Interviewer: How does an antibody grip a helix lined with charged and polar side chains, where water competes for every hydrogen bond? Our target is the Veg protein from Lactobacillales: MASNIRAIKQVLDQYLGKTLKVTAELGRNRVRESNGVLCETYPSVFIIELGNESSIDRISYSYTDILTKEIVLSYEDEELSF

The starting antibody Fv is: VH: QVQLQESGPGLVKPSETLSLTCTVSGGSSISDNNYWGWIRQPPGKGLEWIGSIFVGEGAFYNPSLKSRVTISVDTSKNQFSLKMNSMTAADTAVYYCARLAEVPVSDDDPGSSYVFDYWGQGTLVTVSS VL: QSALTQPPSVSGAPGQRVAISCTGSSANIGRYSYFHWYQQLPRTAPKLLIYGKNKRPSGVPDRFSGSQSGTSASLVITGLQPEDEADYFCQSFDLRLIAYVFGTGTKVTVL

Predicted starting complex, target first:
């Protein structure tokens, strides 16, 4: 199967600096939704800053995490497509 | 230097499928680290991006056209192709193939931008009954 | 539908300065979204003219320059020449449509 890693990066480059909703799969039909800023894109990974009441975490995800649906990114209530 | 040339029929009947091919030449390989895209322009009107592809990966399509468009690659012929189903009179346009290059945007800003830096000469496709 | 609006036409005499605006919206155009400009001479394919903030490909005269601020961009032609008579299109990415989009186009007429 053809991968879409480059298409995912191509699209994410457009959203640098924007707040995205990150929906992360937790298992057992549970998800976590958080808002984070897309800060950086690299050839194989991207960085989201997730903020909460006491700290801001910088979390690295691979584009494969999007392919496997381990995370889903949305911009203003619209799921990103690739 | 990169050269692109569209080929295919100039006339398509309504409801039929358009099939166009873009041949890449001038010493460049379609497998180089570049994206390859299709753009169209109705006569006297503006430009509409159709989609793009990187060799070895799936295509990225304009969502407004995605349901009826397929872009594919033939590396042995150094070509990429467009198929568009269910053509109507509204699809009459000049169709361009182009290289979509990833470029750094500035020294101070993160990420890349994507520009159509080389274009074919275009081919008019008329949809007529 | 285009998210990028340009004036339909501008004109100037040889040697004058003309400016072409390209306007998007903050919902559709990101902070790091860049505007690129293409020149389309009559009956020819578009040609990349300006990319990034103000970069020119080899062969594009320095009388062409670009700028952008927020969701708007401008192409400026100084020292207008008869050969600059063409259509000019801006291009960016629409964050809502998730697509590359071109502006509505501006015809430059040299008087």
């Amino acid at each position: 199967m053809a991968s879409n890693i480059r298409a995912i990066k191509q699209v994410l480059d457009q959203y640098l600096g924007k707040t995205l909703k990150v929906t992360a799969e937790l298992g057992r039909n549970r998800v976590r939704e958080s808002n984070g800023v897309l800060c950086e894109t690299y050839p194989s990974v991207f960085i989201i800053e997730l903020g909460n009441e006491s700290s801001i975490d910088r979390i690295s995800y691979s584009y494969t995490d999007i392919l496997t649906k381990e995370i889903v990114l949305s911009y203003e209530d619209e799921e990103l497509s690739f | 230097q990169v050269q692109l040339q569209e080929s295919g029929p100039g006339l398509v009947k309504p409801s039929e499928t358009l099939s166009l091919t873009c041949t890449v030449s001038g010493g460049s390989s379609i497998s180089d680290n570049n994206y390859w895209g299709w753009i169209r322009q109705p006569p006297g009107k503006g430009l509409e991006w159709i989609g793009s592809i990187f060799v070895g990966e799936g295509a990225f399509y304009n969502p407004s056209l995605k349901s009826r468009v397929t872009i594919s690659v033939d590396t042995s012929k150094n070509q990429f192709s467009l198929k568009m189903n269910s053509m109507t009179a509204a699809d009459t346009a000049v169709y361009y193939c182009a290289r979509l290059a990833e470029v750094p945007v500035s020294d101070d800003d993160p990420g890349s931008s994507y520009v159509f830096d080389y274009w074919g000469q275009g081919t008019l496709v008329t949809v007529s009954s | 539908q285009s998210a990028l609006t340009q004036p339909p036409s501008v004109s100037g005499a040889p040697g004058q300065r003309v400016a072409i605006s390209c306007t998007g919206s903050s919902a559709n155009i990101g902070r790091y979204s860049y505007f690129h400009w293409y020149q389309q001479l009559p009956r020819t394919a578009p040609k990349l003219l300006i990319y990034g903030k103000n970069k020119r490909p080899s062969g594009v005269p320095d009388r062409f320059s670009g700028s952008q601020s927020g969701t708007s961009a401008s192409l400026v032609i100084t020292g207008l020449q008869p050969e600059d008579e063409a259509d000019y299109f801006c291009q960016s990415f629409d964050l809502r449509l998730i697509a590359y989009v071109f502006g509505t186009g501006t015809k430059v007429t040299v008087l």

Designer: It has to replace that water with polar partners and cover the nonpolar patches nearby. All structures and binding effects here are computed, not measured. Numbering runs sequentially along each chain rather than following an antibody scheme.

Interviewer: Do heavy-chain P110A, S112A and Y114I with light-chain L95I weaken or strengthen the association?

Designer: They are predicted to weaken it greatly. Originally, heavy-chain Y114 in CDR-H3 lies against target Q10 and hydrogen-bonds to target D13, while heavy-chain P110 covers target L16. Isoleucine cannot make that bond, but with four mutations and no reliable pose, blame is unassigned. The starting antibody remains the working design.

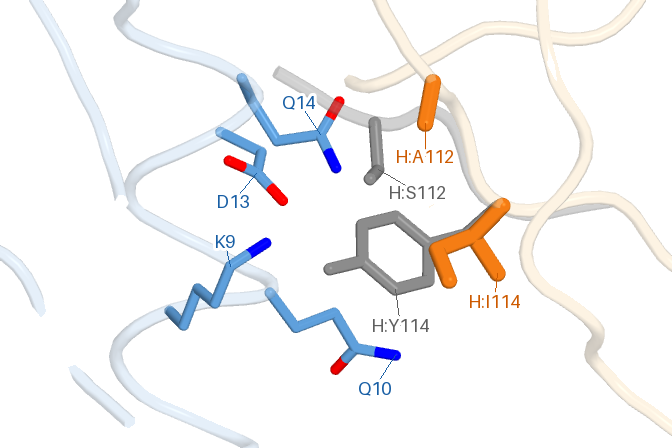
Heavy-chain Y114I and S112A are overlaid on the earlier pose, with old side chains gray, new ones orange, and target K9, Q10, D13 and Q14 blue. Here and below, any dashes link polar atoms that lie close in one sampled model; the text counts only contacts that most of the models share.

Interviewer: Is binding enhanced by heavy-chain Y114N alone?

Designer: No, predicted binding is sharply diminished. The new contacts are uncertain, but asparagine, though polar, is probably too short to replace tyrosine against target Q10 and D13.

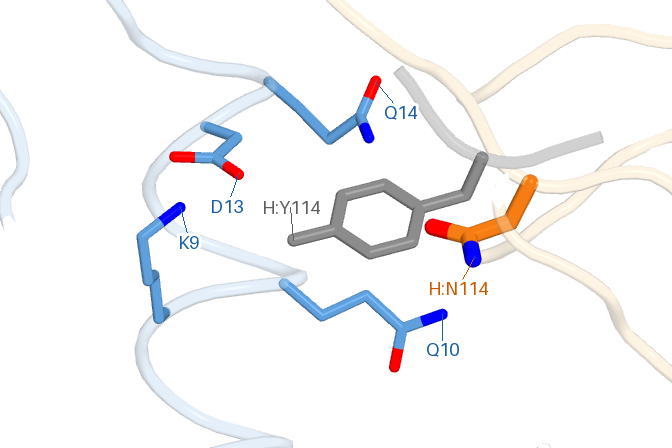
Heavy-chain Y114N is shown with target K9, Q10, D13 and Q14.

Interviewer: Does heavy-chain Y35S cost us anything?

Designer: Yes, much of the predicted binding. This CDR-H1 tyrosine rests against target R6 and Q10 and hydrogen-bonds to the R6 backbone. The much smaller serine makes no lasting contact, and the antibody sits differently.

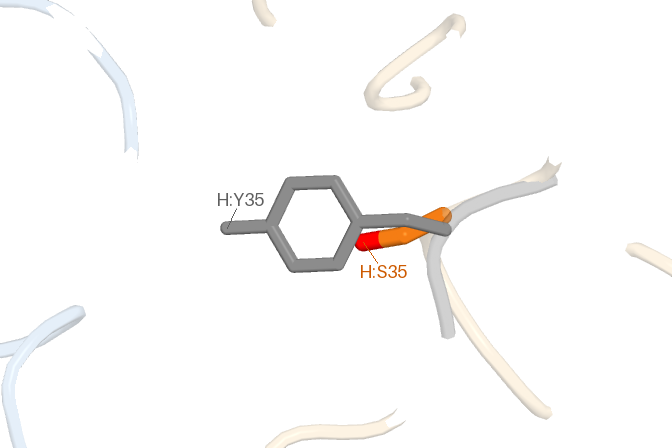
Heavy-chain Y35S is shown with the old binder overlaid on the new pose and no target residue close enough to draw.

Interviewer: Could you tell me whether heavy-chain Y114F improves affinity?

Designer: No, predicted affinity drops steeply. Phenylalanine keeps the ring and lacks only the hydroxyl, suggesting that the hydrogen bond to target D13 matters, although no dependable pose confirms it.

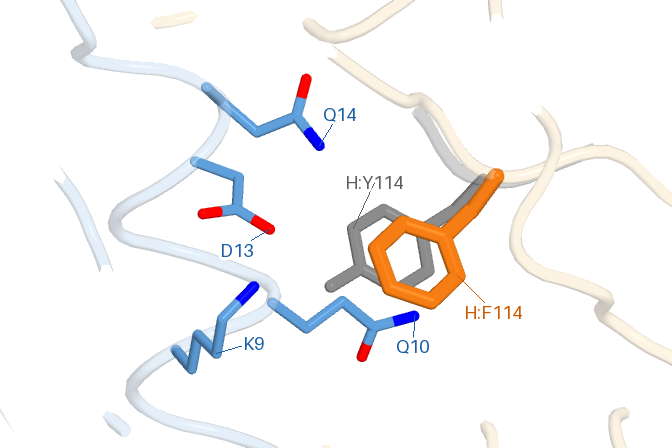
Heavy-chain Y114F appears beside target K9, Q10, D13 and Q14.

Interviewer: Rank heavy-chain Y35H, E57V and Y114Q plus light-chain G30R against the working design.

Designer: The working design is predicted to bind far more strongly. Heavy-chain E57 in CDR-H2 hydrogen-bonds to the backbone of target I5 and R6, which valine's side chain cannot do. Both tyrosines also change and the pose is unresolved, so valine's share is unknown.

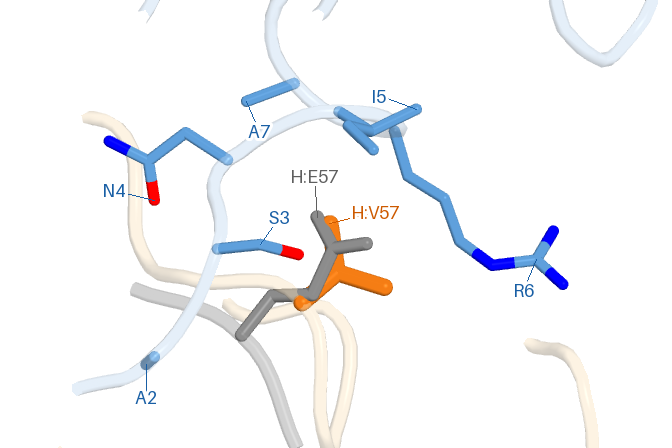
Heavy-chain E57V is overlaid on the earlier pose beside target A2 through A7.

Interviewer: Do heavy-chain P110E, G111L and Y114D with light-chain L95M weaken or strengthen the association?

Designer: They weaken it severely in the prediction, leaving no trustworthy pose. Aspartate could repel target D13, and glutamate suits target L16 poorly. Methionine may also disturb the fit of light-chain L95 among target Q14, Y15, K18 and Y75.

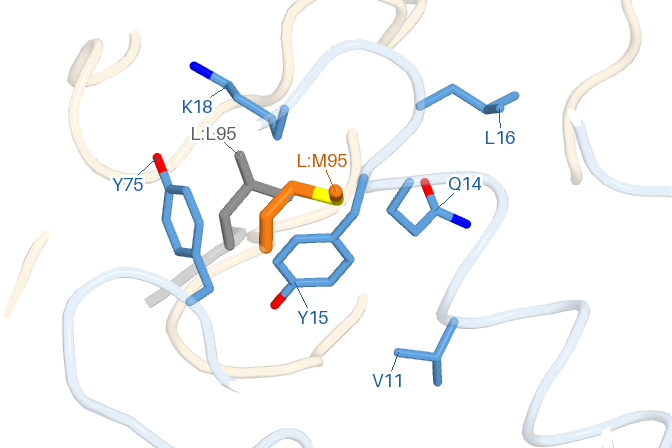
Light-chain L95M is overlaid on the earlier pose near target Q14, Y15, K18 and Y75.

Interviewer: Is binding enhanced by heavy-chain Y35R?

Designer: No, modelled binding is greatly diminished. Arginine hydrogen-bonds to target Q10 but gives up target R6, perhaps through charge repulsion. The pose shifts, separating heavy-chain F60 from target Q10 and F82, and heavy-chain P110 from target L16.

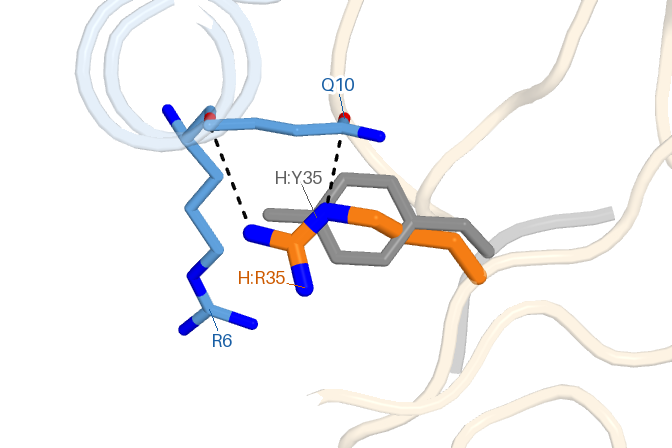
Heavy-chain Y35R is shown with target R6 and Q10.

Interviewer: Do heavy-chain I30L, F54L and F60L with light-chain G30R cost us anything?

Designer: Yes, some predicted binding is lost. In CDR-H2, L54 still meets target R6, while L60 keeps target V11 and F82 and trades Q10 for A7. Heavy-chain position 30 stays out of contact. New hydrogen bonds appear, including one from the light-chain R30 backbone to target Y75, but heavy-chain P110 and light-chain Y32 both leave target L16. The lost packing may outweigh those gains.

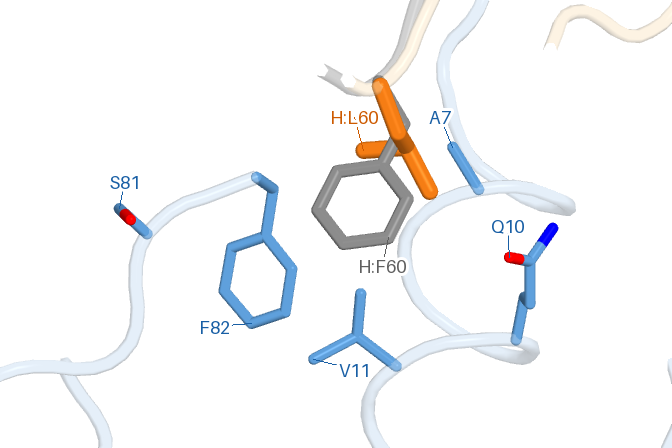
Heavy-chain F60L appears with target A7, Q10, V11, S81 and F82.

Interviewer: Does affinity improve with heavy-chain Y35D, G111F and S112Y plus light-chain R96S?

Designer: No, computed affinity falls a long way. The mutations remove the tyrosine beside target R6 and the light-chain R96 salt bridge to target E76. They also put rings where small residues only grazed the target. Crowding is possible, but the placement is too uncertain to tell.

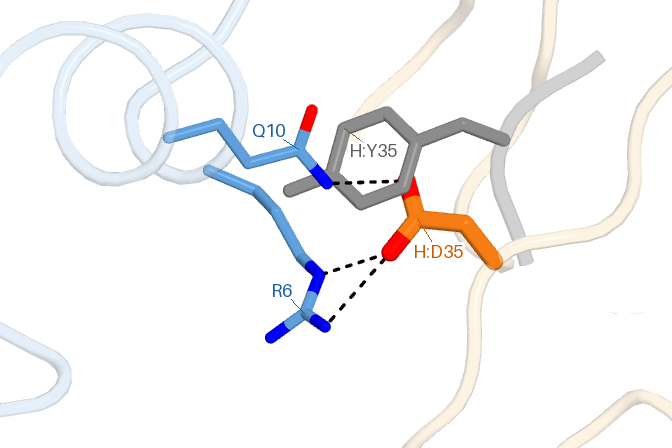
Heavy-chain Y35D is shown with target R6 and Q10.

Interviewer: Which binds more strongly, the working design or heavy-chain E57Q with light-chain R31K, F93Y and R96F?

Designer: The working design, by a wide predicted margin. Three mutations look conservative, yet glutamine removes a charge beside the start of the target helix, and tyrosine adds a hydroxyl near target Q14 and Y15. Phenylalanine also forfeits the salt bridge to target E76. Without a settled pose, these remain candidate causes.

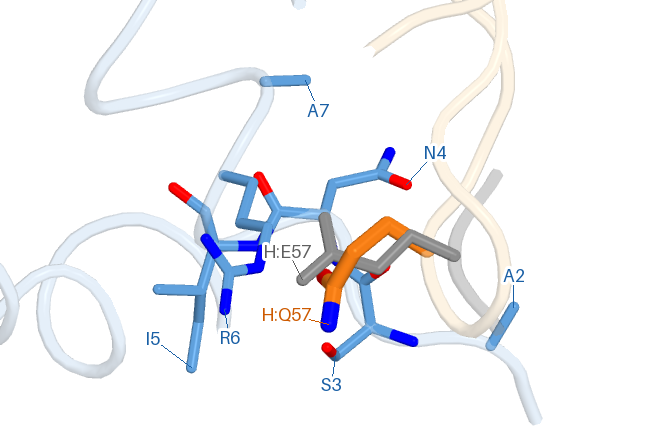
Heavy-chain E57Q is overlaid on the earlier pose beside target A2 through A7.

Interviewer: Do heavy-chain Y35K and P110F with light-chain F93N and R96H weaken or strengthen the association?

Designer: They are expected to weaken it greatly. The rings against target R6 and Y15 disappear, and a bulky one replaces the compact proline beside target L16. No clear pose emerges to separate these effects.

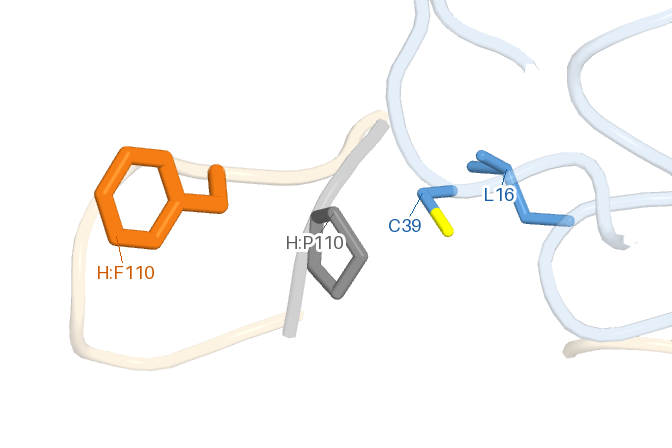
Heavy-chain P110F is overlaid on the earlier pose near target L16 and C39.

Interviewer: Is binding enhanced by heavy-chain E102F and P110I with light-chain Y32V and F93T?

Designer: No, predicted binding is much diminished. Heavy-chain E102 sits near the like-charged target D13, but it also forms a salt bridge with target K9, which phenylalanine cannot. The other mutations alter residues covering target Q14, Y15 and L16, and their new contacts are unclear.

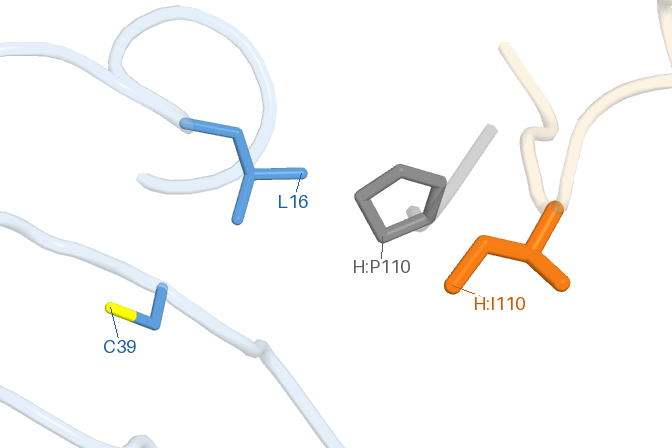
Heavy-chain P110I is overlaid on the earlier pose near target L16 and C39.

Interviewer: Does heavy-chain Y35T cost us anything?

Designer: Yes, the predicted loss is large. The pose is uncertain, but threonine, like serine, presumably cannot carry its hydroxyl as far as the backbone of target R6. We still hold the starting design.

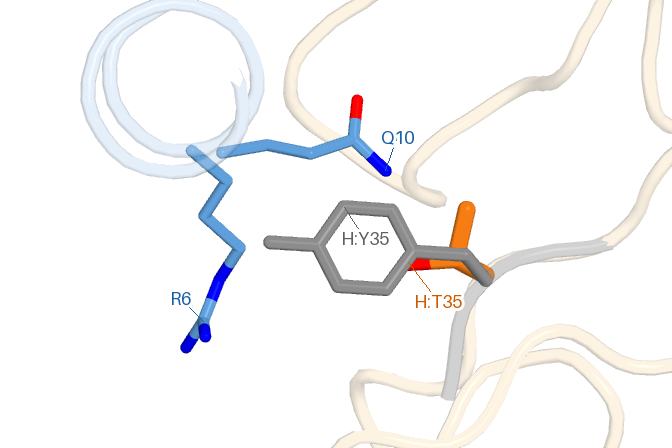
Heavy-chain Y35T is overlaid on the earlier pose with target R6 and Q10.

Interviewer: Could you tell me whether light-chain Y100W improves affinity?

Designer: Yes, predicted affinity improves. This CDR-L3 tryptophan keeps a hydrogen bond to target Q10 while its packing moves from Q10 to Q14. Light-chain F93 gains target V11, though heavy-chain Y35 loses target Q10. The larger ring seems to fit better while still offering a donor, and it enters the working design.

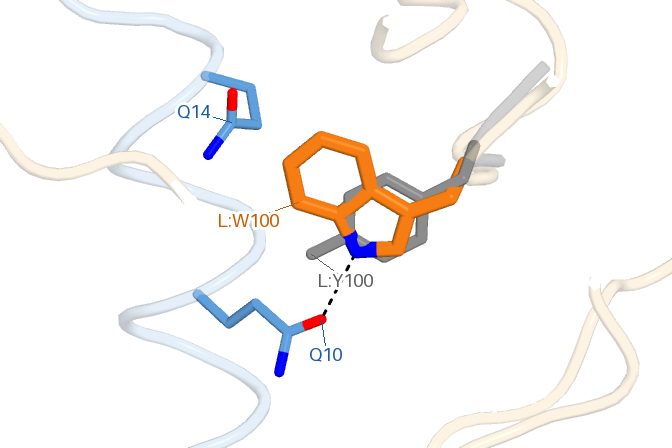
Light-chain Y100W is shown with target Q10 and Q14.

Interviewer: Rank light-chain I29S against that working design.

Designer: They look equivalent in predicted binding. The CDR-L1 isoleucine has no consistent contact, whereas serine hydrogen-bonds through its backbone to target K18. That bond brings no evident benefit, so the mutation is not kept.

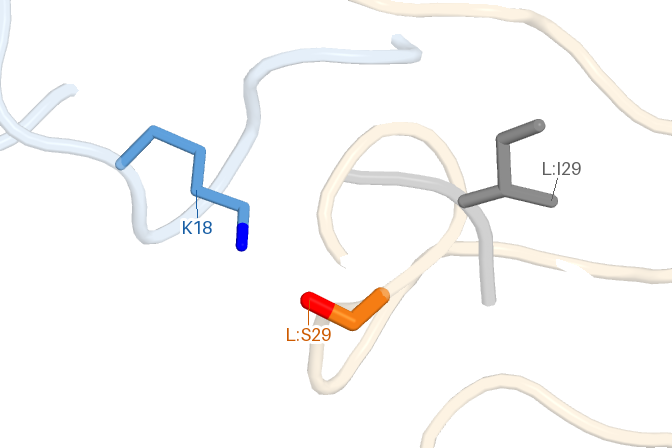
Light-chain I29S appears beside target K18.

Interviewer: Does heavy-chain S113R weaken or strengthen the association?

Designer: It is predicted to strengthen it. Serine only brushes target Q14, while arginine hydrogen-bonds to the backbone of target D13. Heavy-chain S112 gains bonds to target K9 and D13, and heavy-chain P110 reaches target E40, although heavy-chain F60 loses target Q10. CDR-H3 may be better seated overall. The mutation carries forward.

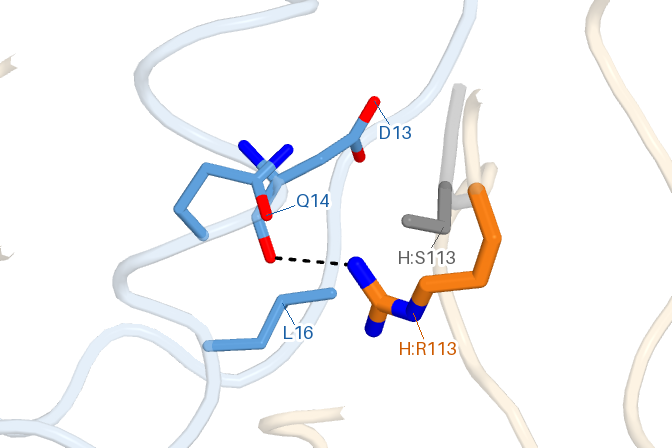
Heavy-chain S113R is shown with target D13, Q14 and L16.

Interviewer: Is binding enhanced by heavy-chain N33G, D109E and R113L with light-chain I29S?

Designer: Yes, predicted binding is enhanced, and all four are kept. Their own contacts don't explain it. None of the new heavy-chain residues touches the target consistently, arginine's bond is gone, and light-chain position 29 already has its backbone bond to target K18 in the working design.

Elsewhere, heavy-chain F60 regains target Q10, heavy-chain Y114 adds a hydrogen bond to target K9, and light-chain Y32 reaches target G17, while heavy-chain P110 leaves target E40. The loops may have resettled, but no single mutation can take credit.

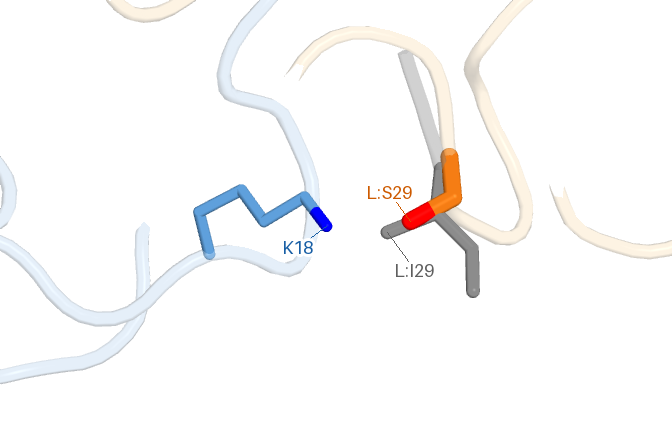
Light-chain I29S is shown with target K18.

Interviewer: Which design is best overall?

Designer: That one, predicted to bind far better than the start. It carries heavy-chain N33G, D109E and S113L with light-chain I29S and Y100W: VH: QVQLQESGPGLVKPSETLSLTCTVSGGSSISDGNYWGWIRQPPGKGLEWIGSIFVGEGAFYNPSLKSRVTISVDTSKNQFSLKMNSMTAADTAVYYCARLAEVPVSDDEPGSLYVFDYWGQGTLVTVSS VL: QSALTQPPSVSGAPGQRVAISCTGSSANSGRYSYFHWYQQLPRTAPKLLIYGKNKRPSGVPDRFSGSQSGTSASLVITGLQPEDEADYFCQSFDLRLIAWVFGTGTKVTVL

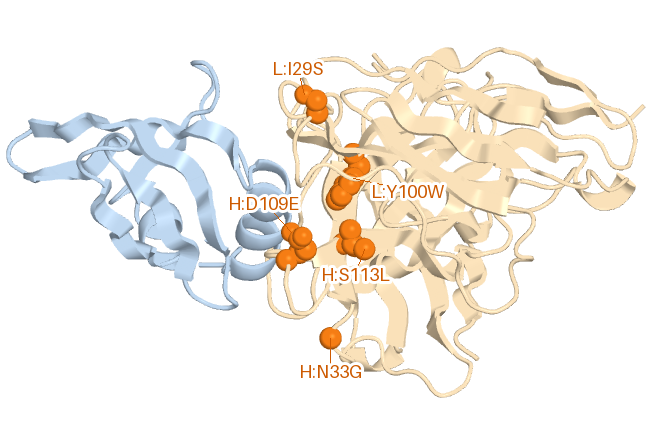
The whole final complex shows the target in pale blue, the binder in pale orange, and side chains that differ from the start as orange spheres.

Interviewer: What does this target want from a binder?

Designer: The predictions favor aromatic residues that both pack and hydrogen-bond along its helix. Single mutations support heavy-chain Y35 at target R6, heavy-chain Y114 at target Q10 and D13, and light-chain W100 at target Q10 and Q14.

Combined mutations give less direct support for the surroundings. These include nonpolar cover from heavy-chain F54, F60 and P110 and light-chain F93 and L95, and acidic heavy-chain E57 at the start of the helix. Salt bridges link heavy-chain E102 to target K9 and light-chain R96 to target E76.

There is room to vary the edges, where heavy-chain position 113 accommodates arginine or, alongside other mutations, leucine. The predictions argue against replacing either heavy-chain Y35 or Y114, even with phenylalanine at 114, and against changing several established contacts at once.